# Substitutions in a minibinder against an Alteromonadaceae outer membrane protein

The target is an outer membrane protein from Alteromonadaceae.

Target sequence: MKKSLLGCALLAAAAVAPVQADTLLGAYVGAQAWNMGVDGGFSNNESVTNFSFDDQTNGSFYVALEHPVPLIPNIKINRTMLDTNGVTTLTSTFEFNDEVYSADTNLTTDIEMTGTDFILYYEILDNDLVSIDVGINGKYIDGTIMVSETSGNRMVSEDFSGVIPMGYAKAEVGLPFTGLGLYAEGSFLALGDSTVSDFQAAITYSFVETLALDMTLQAGYRSMKVELDDLDDLYTNLDFKGVFVGLEFDF

Starting binder sequence: GLQMEKVLAMIRVVEAIKKSLEEISKEDLSGDDRRIVKIALEMTEFALGLAYYYKGYVEVMDRLKNQ

Co-folded model of the target and the binder:
């Protein structure tokens, strides 16, 4: 019920604009199953400690509304599960959450994380073959990192949340008469010595095409990289990556 | 018209997905699978909100067209 009130608020704002009879909305929803692996590690000092992470299937879910009113940007919201777990045997000192671990300590980590993208974009090119979108993305990341000693009693947990402002772009190309297409989509921020990127590319196949509904399969690869250099004593070099398959409904 | 057909299709598709996820959530799922289903359900609720926005827009446009 309360979530429906947010949708109604957006409707009320848009309904104030004077609109001509031929103005049309568009919308799409989709989901992806992402076989996500993680390379790299983290610490509270410059010596990043790498972990051996397990692959995990994570979900990604999105909805977009393409608004016909001039000067109002299109909106896309995407939520991605970024869960993983890992292990390491330390070869040197590791610092995390005010704990200091010595060499030869066996650690486990459990990461439960969600990324939510709030994307505002404009279609700058749209013809029968090529579509190009550009805009901005507010990526909200929240979650918990837990580190524990396998053979001891020390366990620490750190909650975190933050919004990362990023540039956004998507390019899509259709292959005539085949129902096939290709797209690349991504967001990027470079701020000082830190970088964050989230990129995916896919092959698509439209297998249902009706007047009111299109259905498209997709298969591709996604990589999200988080390289933090002394952001509030946090150092990371994490690459979340892997293949995905997905399904999209277009209205 | 066509726009109303699109709105109704969106509502039907998202409601069908939501109903399927609700049935799956009654199963004895792993912790990871339960999180996937929870996030998916939250997104279907958000998508339904947008679908009803879409419906309201089309209804207003239809009324203005008939004025």
């Amino acid at each position: 019920m309360k979530k429906s009130l947010l949708g109604c608020a957006l409707l009320a704002a848009a309904a104030v604009a004077p609109v001509q009879a031929d103005t049309l909305l568009g919308a799409y929803v989709g989901a992806q199953a992402w076989n996500m692996g993680v390379d790299g590690g983290f610490s509270n000092n410059e010596s990043v400690t790498n972990f051996s992470f397990d692959d995990q299937t994570n979900g990604s879910f999105y909805v977009a509304l393409e608004h016909p009113v001039p000067l109002i940007p299109n909106i896309k919201i995407n939520r991605t599960m970024l869960d993983t777990n890992g292990v390491t045997t330390l070869t040197s000192t590791f610092e995390f959450n005010d704990e200091v671990y010595s060499a030869d300590t066996n650690l486990t980590t459990d990461i439960e994380m969600t990324g939510t993208d709030f994307i505002l974009y404009y279609e700058i090119l749209d013809n029968d073959l090529v579509s190009i979108d550009v805009g901005i993305n507010g990526k909200y990341i929240d979650g918990t990192i837990m580190v524990s000693e396998t053979s001891g009693n020390r366990m620490v947990s750190e909650d975190f949340s933050g919004v990362i402002p990023m540039g956004y772009a998507k390019a899509e190309v259709g292959l005539p008469f085949t129902g096939l297409g290709l797209y690349a989509e991504g967001s990027f921020l470079a701020l000082g010595d830190s970088t964050v990127s989230d990129f995916q590319a896919a092959i698509t196949y439209s297998f249902v095409e009706t007047l009111a509904l299109d259905m498209t399969l997709q298969a591709g690869y996604r990589s999200m990289k988080v390289e933090l250099d002394d952001l509030d004593d946090l150092y990371t070099n994490l690459d979340f990556k892997g293949v995905f398959v997905g399904l999209e409904f277009d209205f | 018209g066509l726009q109303m057909e699109k709105v109704l299709a969106m509502i039907r598709v998202v409601e069908a997905i939501k109903k399927s996820l609700e049935e799956i959530s009654k199963e004895d799922l792993s912790g990871d699978d339960r999180r996937i289903v929870k996030i998916a359900l939250e997104m279907t609720e958000f998508a339904l909100g947008l679908a009803y926005y879409y419906k309201g827009y089309v209804e207003v446009m239809d009324r203005l067209k008939n004025q």

All structures and binding outcomes described here are computational predictions, and none has been measured.

## Round 1: D32W and E42D

With D32W and E42D present, the binder's hold on the target is predicted to loosen sharply. In the starting design, which remains the parent, D32 lies near the like-charged target D83, and E42 forms a salt bridge with target R79. The variant cannot be placed reliably. Tryptophan may be too bulky, or aspartate too short to reach R79.

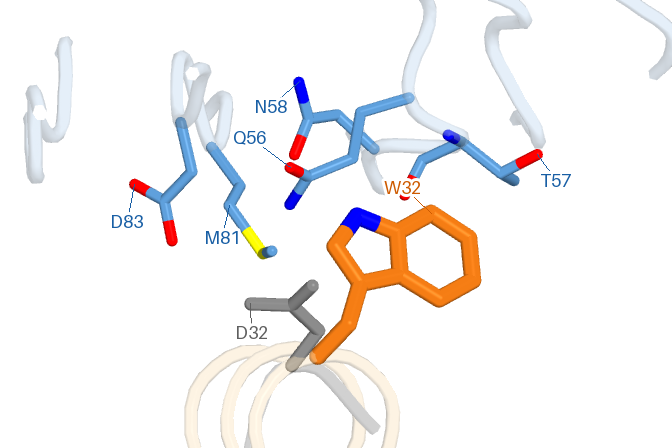
D32W overlaid on the parent's pose, with the old side chain gray, the new one orange, and target residues including Q56, M81 and D83 blue. Here and below, any dashes link polar atoms that lie close in one sampled model; the discussion ignores those that don't recur across predictions.

## Round 2: Y54I

Given Y54I, the variant is expected to fall far short of the parent in binding. Binder Y54, on helix 2, rests against target L25. Isoleucine reaches both L25 and L65, but the pose shifts. Its β-branched shape may fit this helical site poorly.

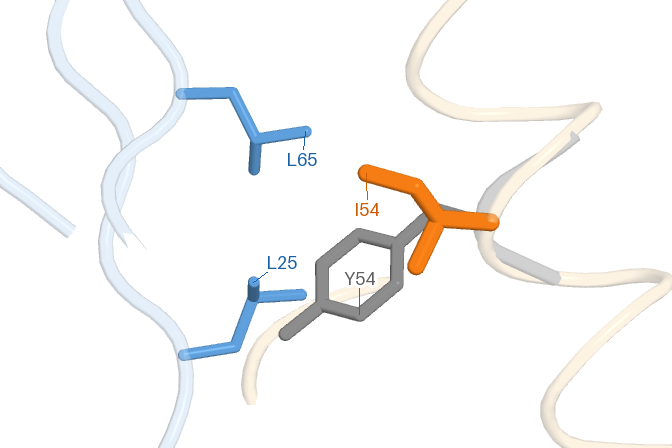
Y54I beside target L25 and L65, with the parent overlaid on the new pose.

## Round 3: D32N

Relative to the parent, the D32N variant is predicted to bind better. The asparagine only grazes target Q56, T57, N58 and M81, so the gain likely comes from removing a negative charge beside target D83 while keeping a similar size. D32N is carried forward.

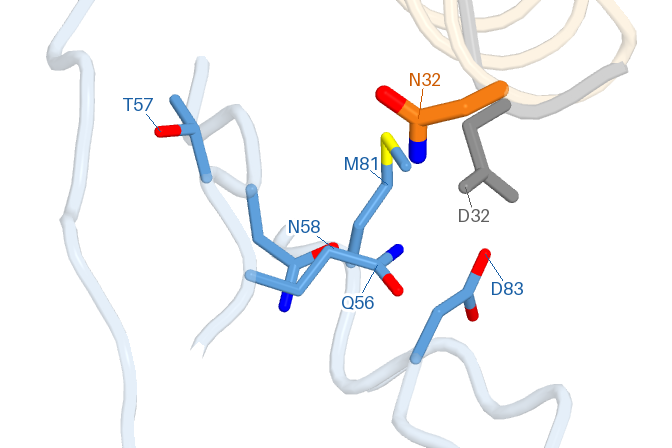
D32N among target Q56, T57, N58, M81 and D83.

## Round 4: L2A and M10I

When L2A and M10I are present, the modelled hold weakens greatly. On the parent's helix 1, L2 meets target L211, and M10 lies against target A27 and F251. No dependable pose emerges for the variant. Both substitutions shorten a hydrophobic side chain, and either could be responsible.

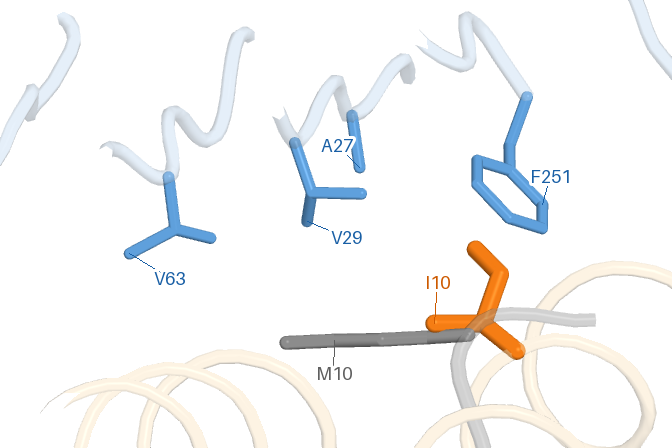
M10I near target A27, V29, V63 and F251.

## Round 5: R35H and Y57H

With R35H and Y57H, binding is expected to fall well below the parent's. Binder R35 forms a salt bridge with target D83 and hydrogen bonds with T114 and the M113 backbone, while binder Y57 contacts target L25, H67 and P68. The variant's placement is uncertain. Histidine, shorter and mostly neutral, probably cannot sustain the arginine's network, although Y57H may contribute.

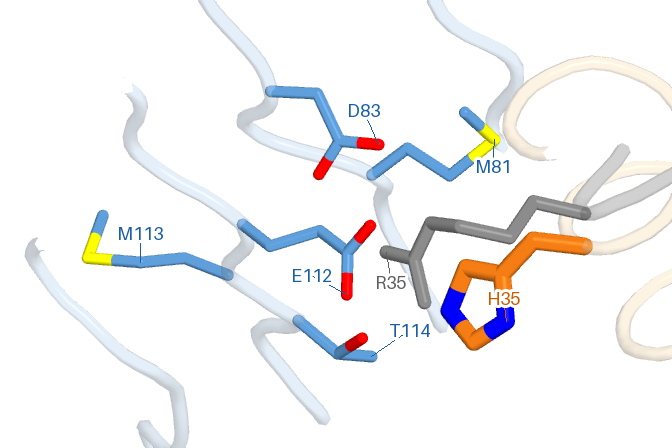
R35H overlaid on the parent's pose near target D83, M113 and T114.

## Round 6: Q3M and Y54I

Compared with the parent, the Q3M and Y54I variant is predicted to bind far worse. Binder Q3 and Y54 both hydrogen-bond to the backbone of target L25, whereas M3 and I54 simply lean on target L25 and L65, respectively. The pose shifts, separating binder R35, L50 and Y53 from target T114, V63 and L65, respectively. Y54I, already unfavorable alone, may suffice to explain the loss.

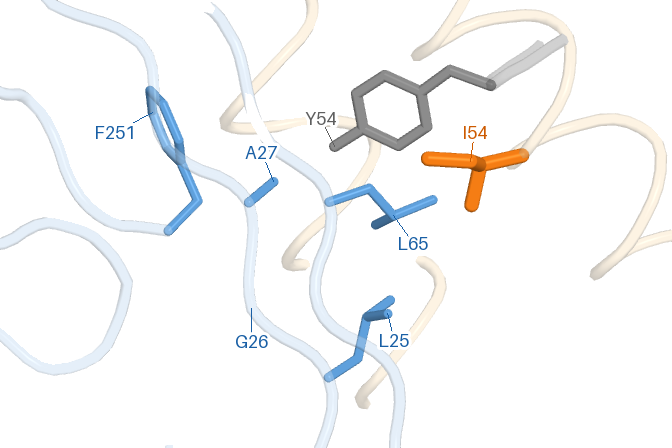
Y54I near target L25, A27 and L65.

## Round 7: N32D and N66L

Once N32D and N66L are introduced, the predicted hold loosens. Binder position 66 makes no lasting target contact as either residue, and D32 only brushes target Q56. Restoring a negative charge in the region of target D83 is the likelier cause, consistent with round 3.

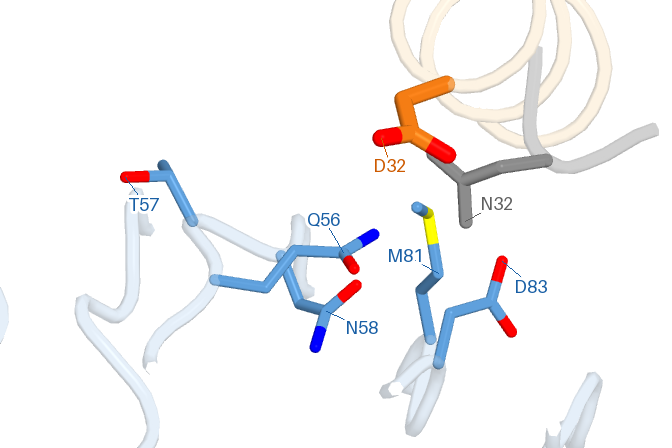
N32D near target Q56, M81 and D83.

## Round 8: Q3M and R35E

Given Q3M and R35E, the variant is expected to bind much more weakly than the parent. It has no trustworthy pose. Glutamate would replace the salt bridge to target D83 with repulsion from D83 and E112, and methionine would forfeit the hydrogen bond to target L25. Their separate costs are unknown.

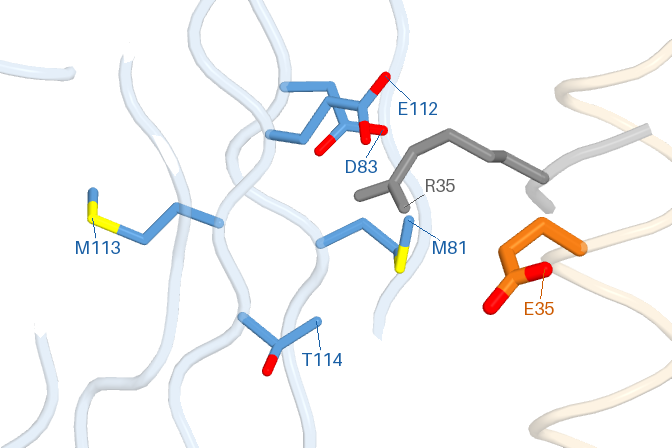
R35E near target D83, E112, M113 and T114.

## Round 9: E5D

Relative to the parent, E5D is predicted to bind about equally. Both acidic side chains make only glancing contact with target A212, which suggests that length matters little at this helix 1 site. The parent keeps E5.

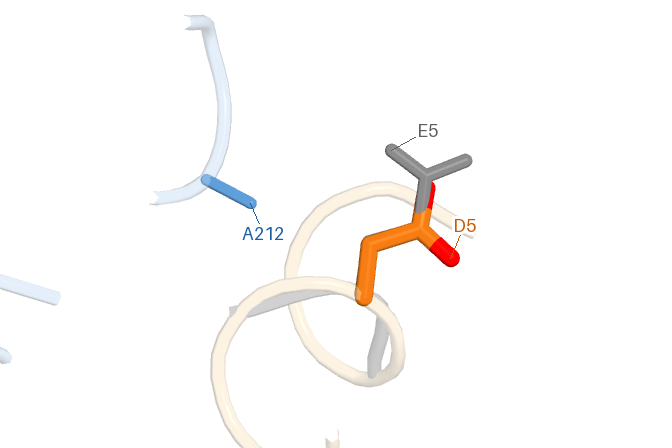
E5D beside target A212, with the parent overlaid on the new pose.

## Round 10: N32W and Y54V

With N32W and Y54V in place, the computed hold loosens drastically, and the binder's position becomes uncertain. Valine cannot reproduce the hydrogen bond from binder Y54 to the target L25 backbone, and tryptophan adds bulk where N32 skims target Q56 and M81. Crowding at 32 and β-branching at 54 are both plausible causes.

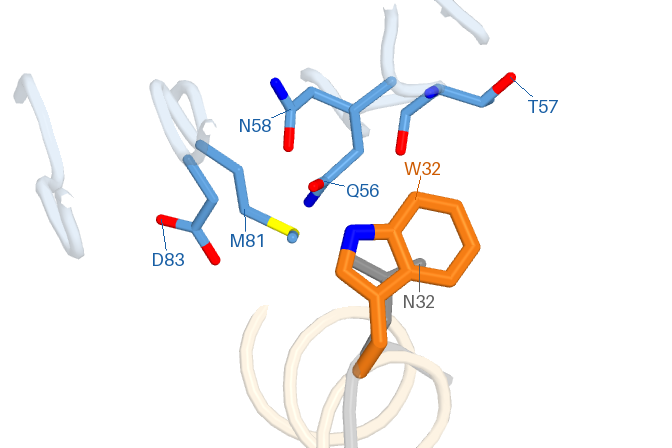
N32W overlaid on the parent's pose near target Q56, M81 and D83.

## Round 11: E5Q

Given E5Q, the variant is expected to roughly equal the parent in binding. The pose shifts, but glutamine, like glutamate, scarcely reaches target A212. The charge appears dispensable, and the parent is unchanged.

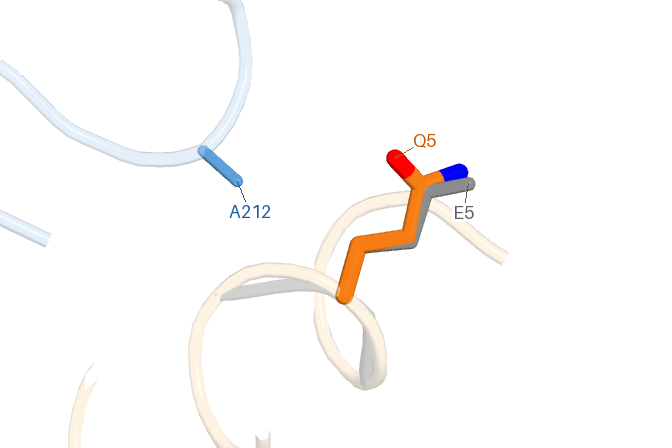
E5Q beside target A212, with the parent overlaid on the new pose.

## Round 12: A9T and N32H

Against the parent, the A9T and N32H variant is predicted to bind better. Binder T9 keeps alanine's contact with target F251. Where asparagine made only light contact, H32 settles against target Q56 and D83 and hydrogen-bonds to Q56 and the T57 backbone. These bonds may help, but neither substitution is tested alone. Both are carried forward.

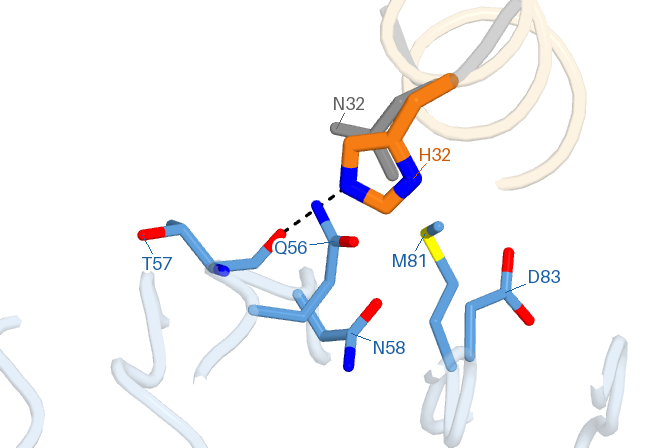
N32H near target Q56, T57 and D83.

## Round 13: I17L and R35L

With I17L and R35L present, the binder's grip is predicted to weaken severely. In the parent, I17 contacts target F249, and R35 engages target D83 and the M113 backbone. The variant yields no reliable pose. Leucine at 35 can make neither polar interaction, a likely cost, though altered packing at 17 cannot be excluded.

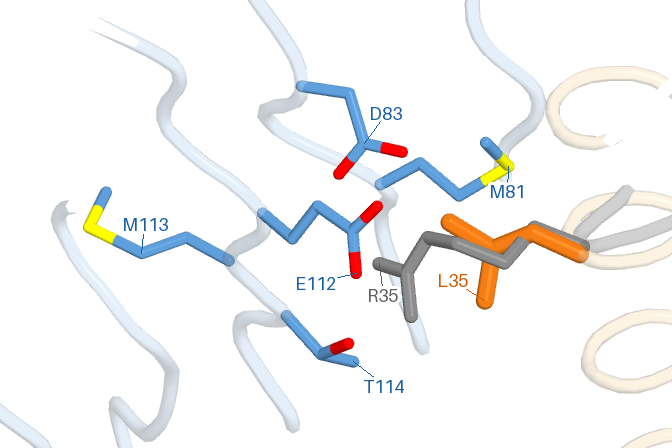
R35L overlaid on the parent's pose near target D83, E112 and M113.

## Round 14: K6Y and F46E

Given K6Y and F46E, expected binding falls far below the parent's. Binder K6 lies against target A212 and F251, while F46 has no persistent target contact in this parent. The variant cannot be positioned with confidence. Tyrosine may crowd the lysine's site, or glutamate may bring charge too near a hydrophobic surface.

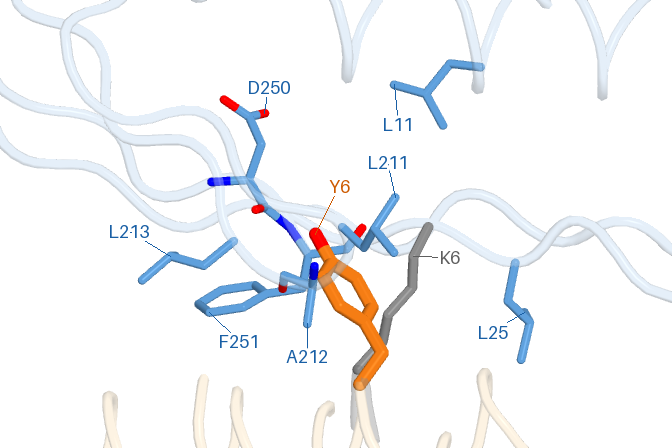
K6Y overlaid on the parent's pose near target L211, A212, L213 and F251.

## Round 15: M10L and V58W

Relative to the parent, the variant with M10L and V58W is predicted to bind worse. Binder L10 keeps target F251 but loses A27, and W58 gives up valine's faint contact with target L25. A new contact between binder K6 and target L24 apparently does not compensate. Methionine's reach may matter, as in round 4, but is not isolated.

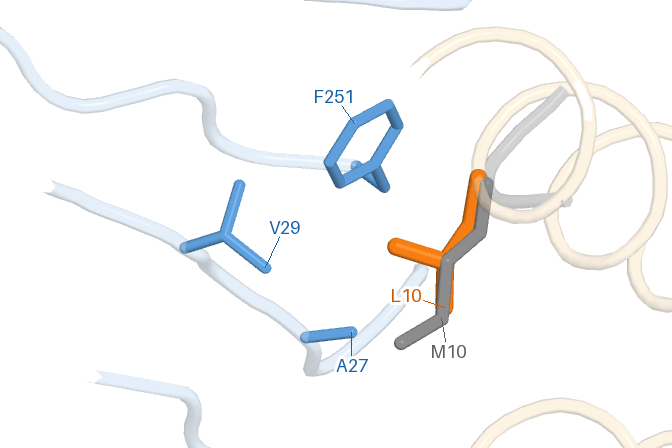
M10L near target A27, V29 and F251, with the parent overlaid on the new pose.

## Round 16: F46I and Y54A

Provided F46I and Y54A are both present, the hold is predicted to tighten. Binder I46 gains light contact with target V63 and I77. A54 merely grazes target L65, whereas tyrosine contacted L25, A27 and L65. These contacts do not explain the gain. Alanine's strong helix preference may help, in contrast to isoleucine and valine at 54, but F46I could also be responsible. Both are carried forward.

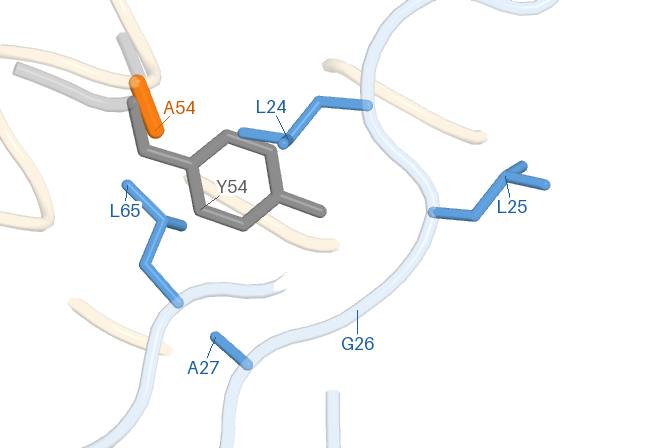
Y54A near target L25, A27 and L65.

## Round 17: E5L and Y53F

Given E5L and Y53F, the variant is expected to bind about as well as the parent. Binder position 5 rests on target A212 as either residue. F53 keeps target L65 and exchanges target H67 for target L10, suggesting that the tyrosine hydroxyl is dispensable. The parent is retained.

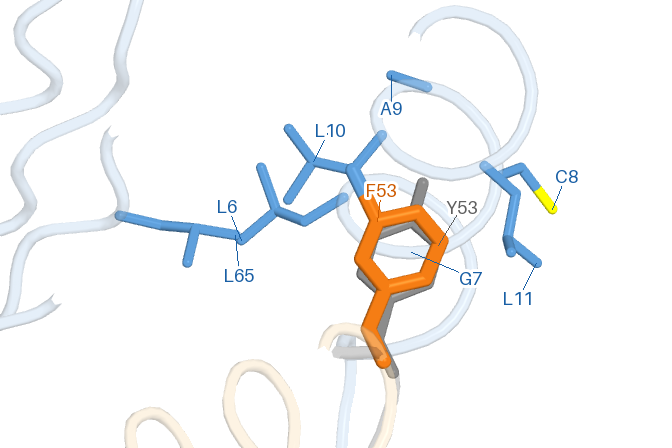
Y53F near target L10 and L65.

## Final design and interface preferences

The best design is the round 16 variant, which carries A9T, D32H, F46I and Y54A relative to the start and is predicted to bind far better.

Final binder sequence: GLQMEKVLTMIRVVEAIKKSLEEISKEDLSGHDRRIVKIALEMTEIALGLAYYAKGYVEVMDRLKNQ

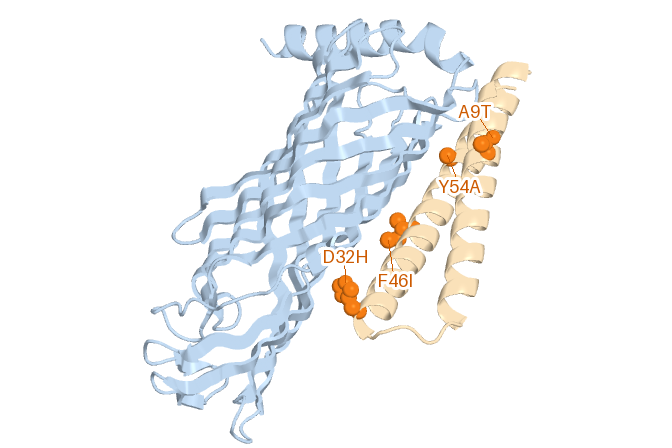
The final complex, with the target pale blue, the binder pale orange, and the A9T, D32H, F46I and Y54A side chains as orange spheres.

The predictions favor a largely hydrophobic binder face laid across the target's strands. On helix 1, K6, T9, M10, V13 and I17 cover target A27, F249 and F251, with L2 on loop residue L211. On helix 2, I36, I39, A40, M43, A47, L50 and an aromatic residue at 53 cover target F61, V63, L65, I77 and M81. Many of these positions are never varied, so their roles rest on modelled contacts alone.

Beside this face, the predictions favor specific polar partners: arginine at binder position 35 for target D83, a modestly sized hydrogen-bonding residue such as histidine or asparagine at 32, and probably glutamate at 42 for target R79. Alanine at 54 is favored together with isoleucine at 46, and position 5 tolerates acidic, polar and hydrophobic side chains.

The clearest features to avoid are a negative charge at binder position 32 and isoleucine at 54. On evidence from paired substitutions only, the predictions also disfavor tryptophan at 32, valine at 54, tyrosine at 6 with glutamate at 46, and the tested replacements of R35 and M10.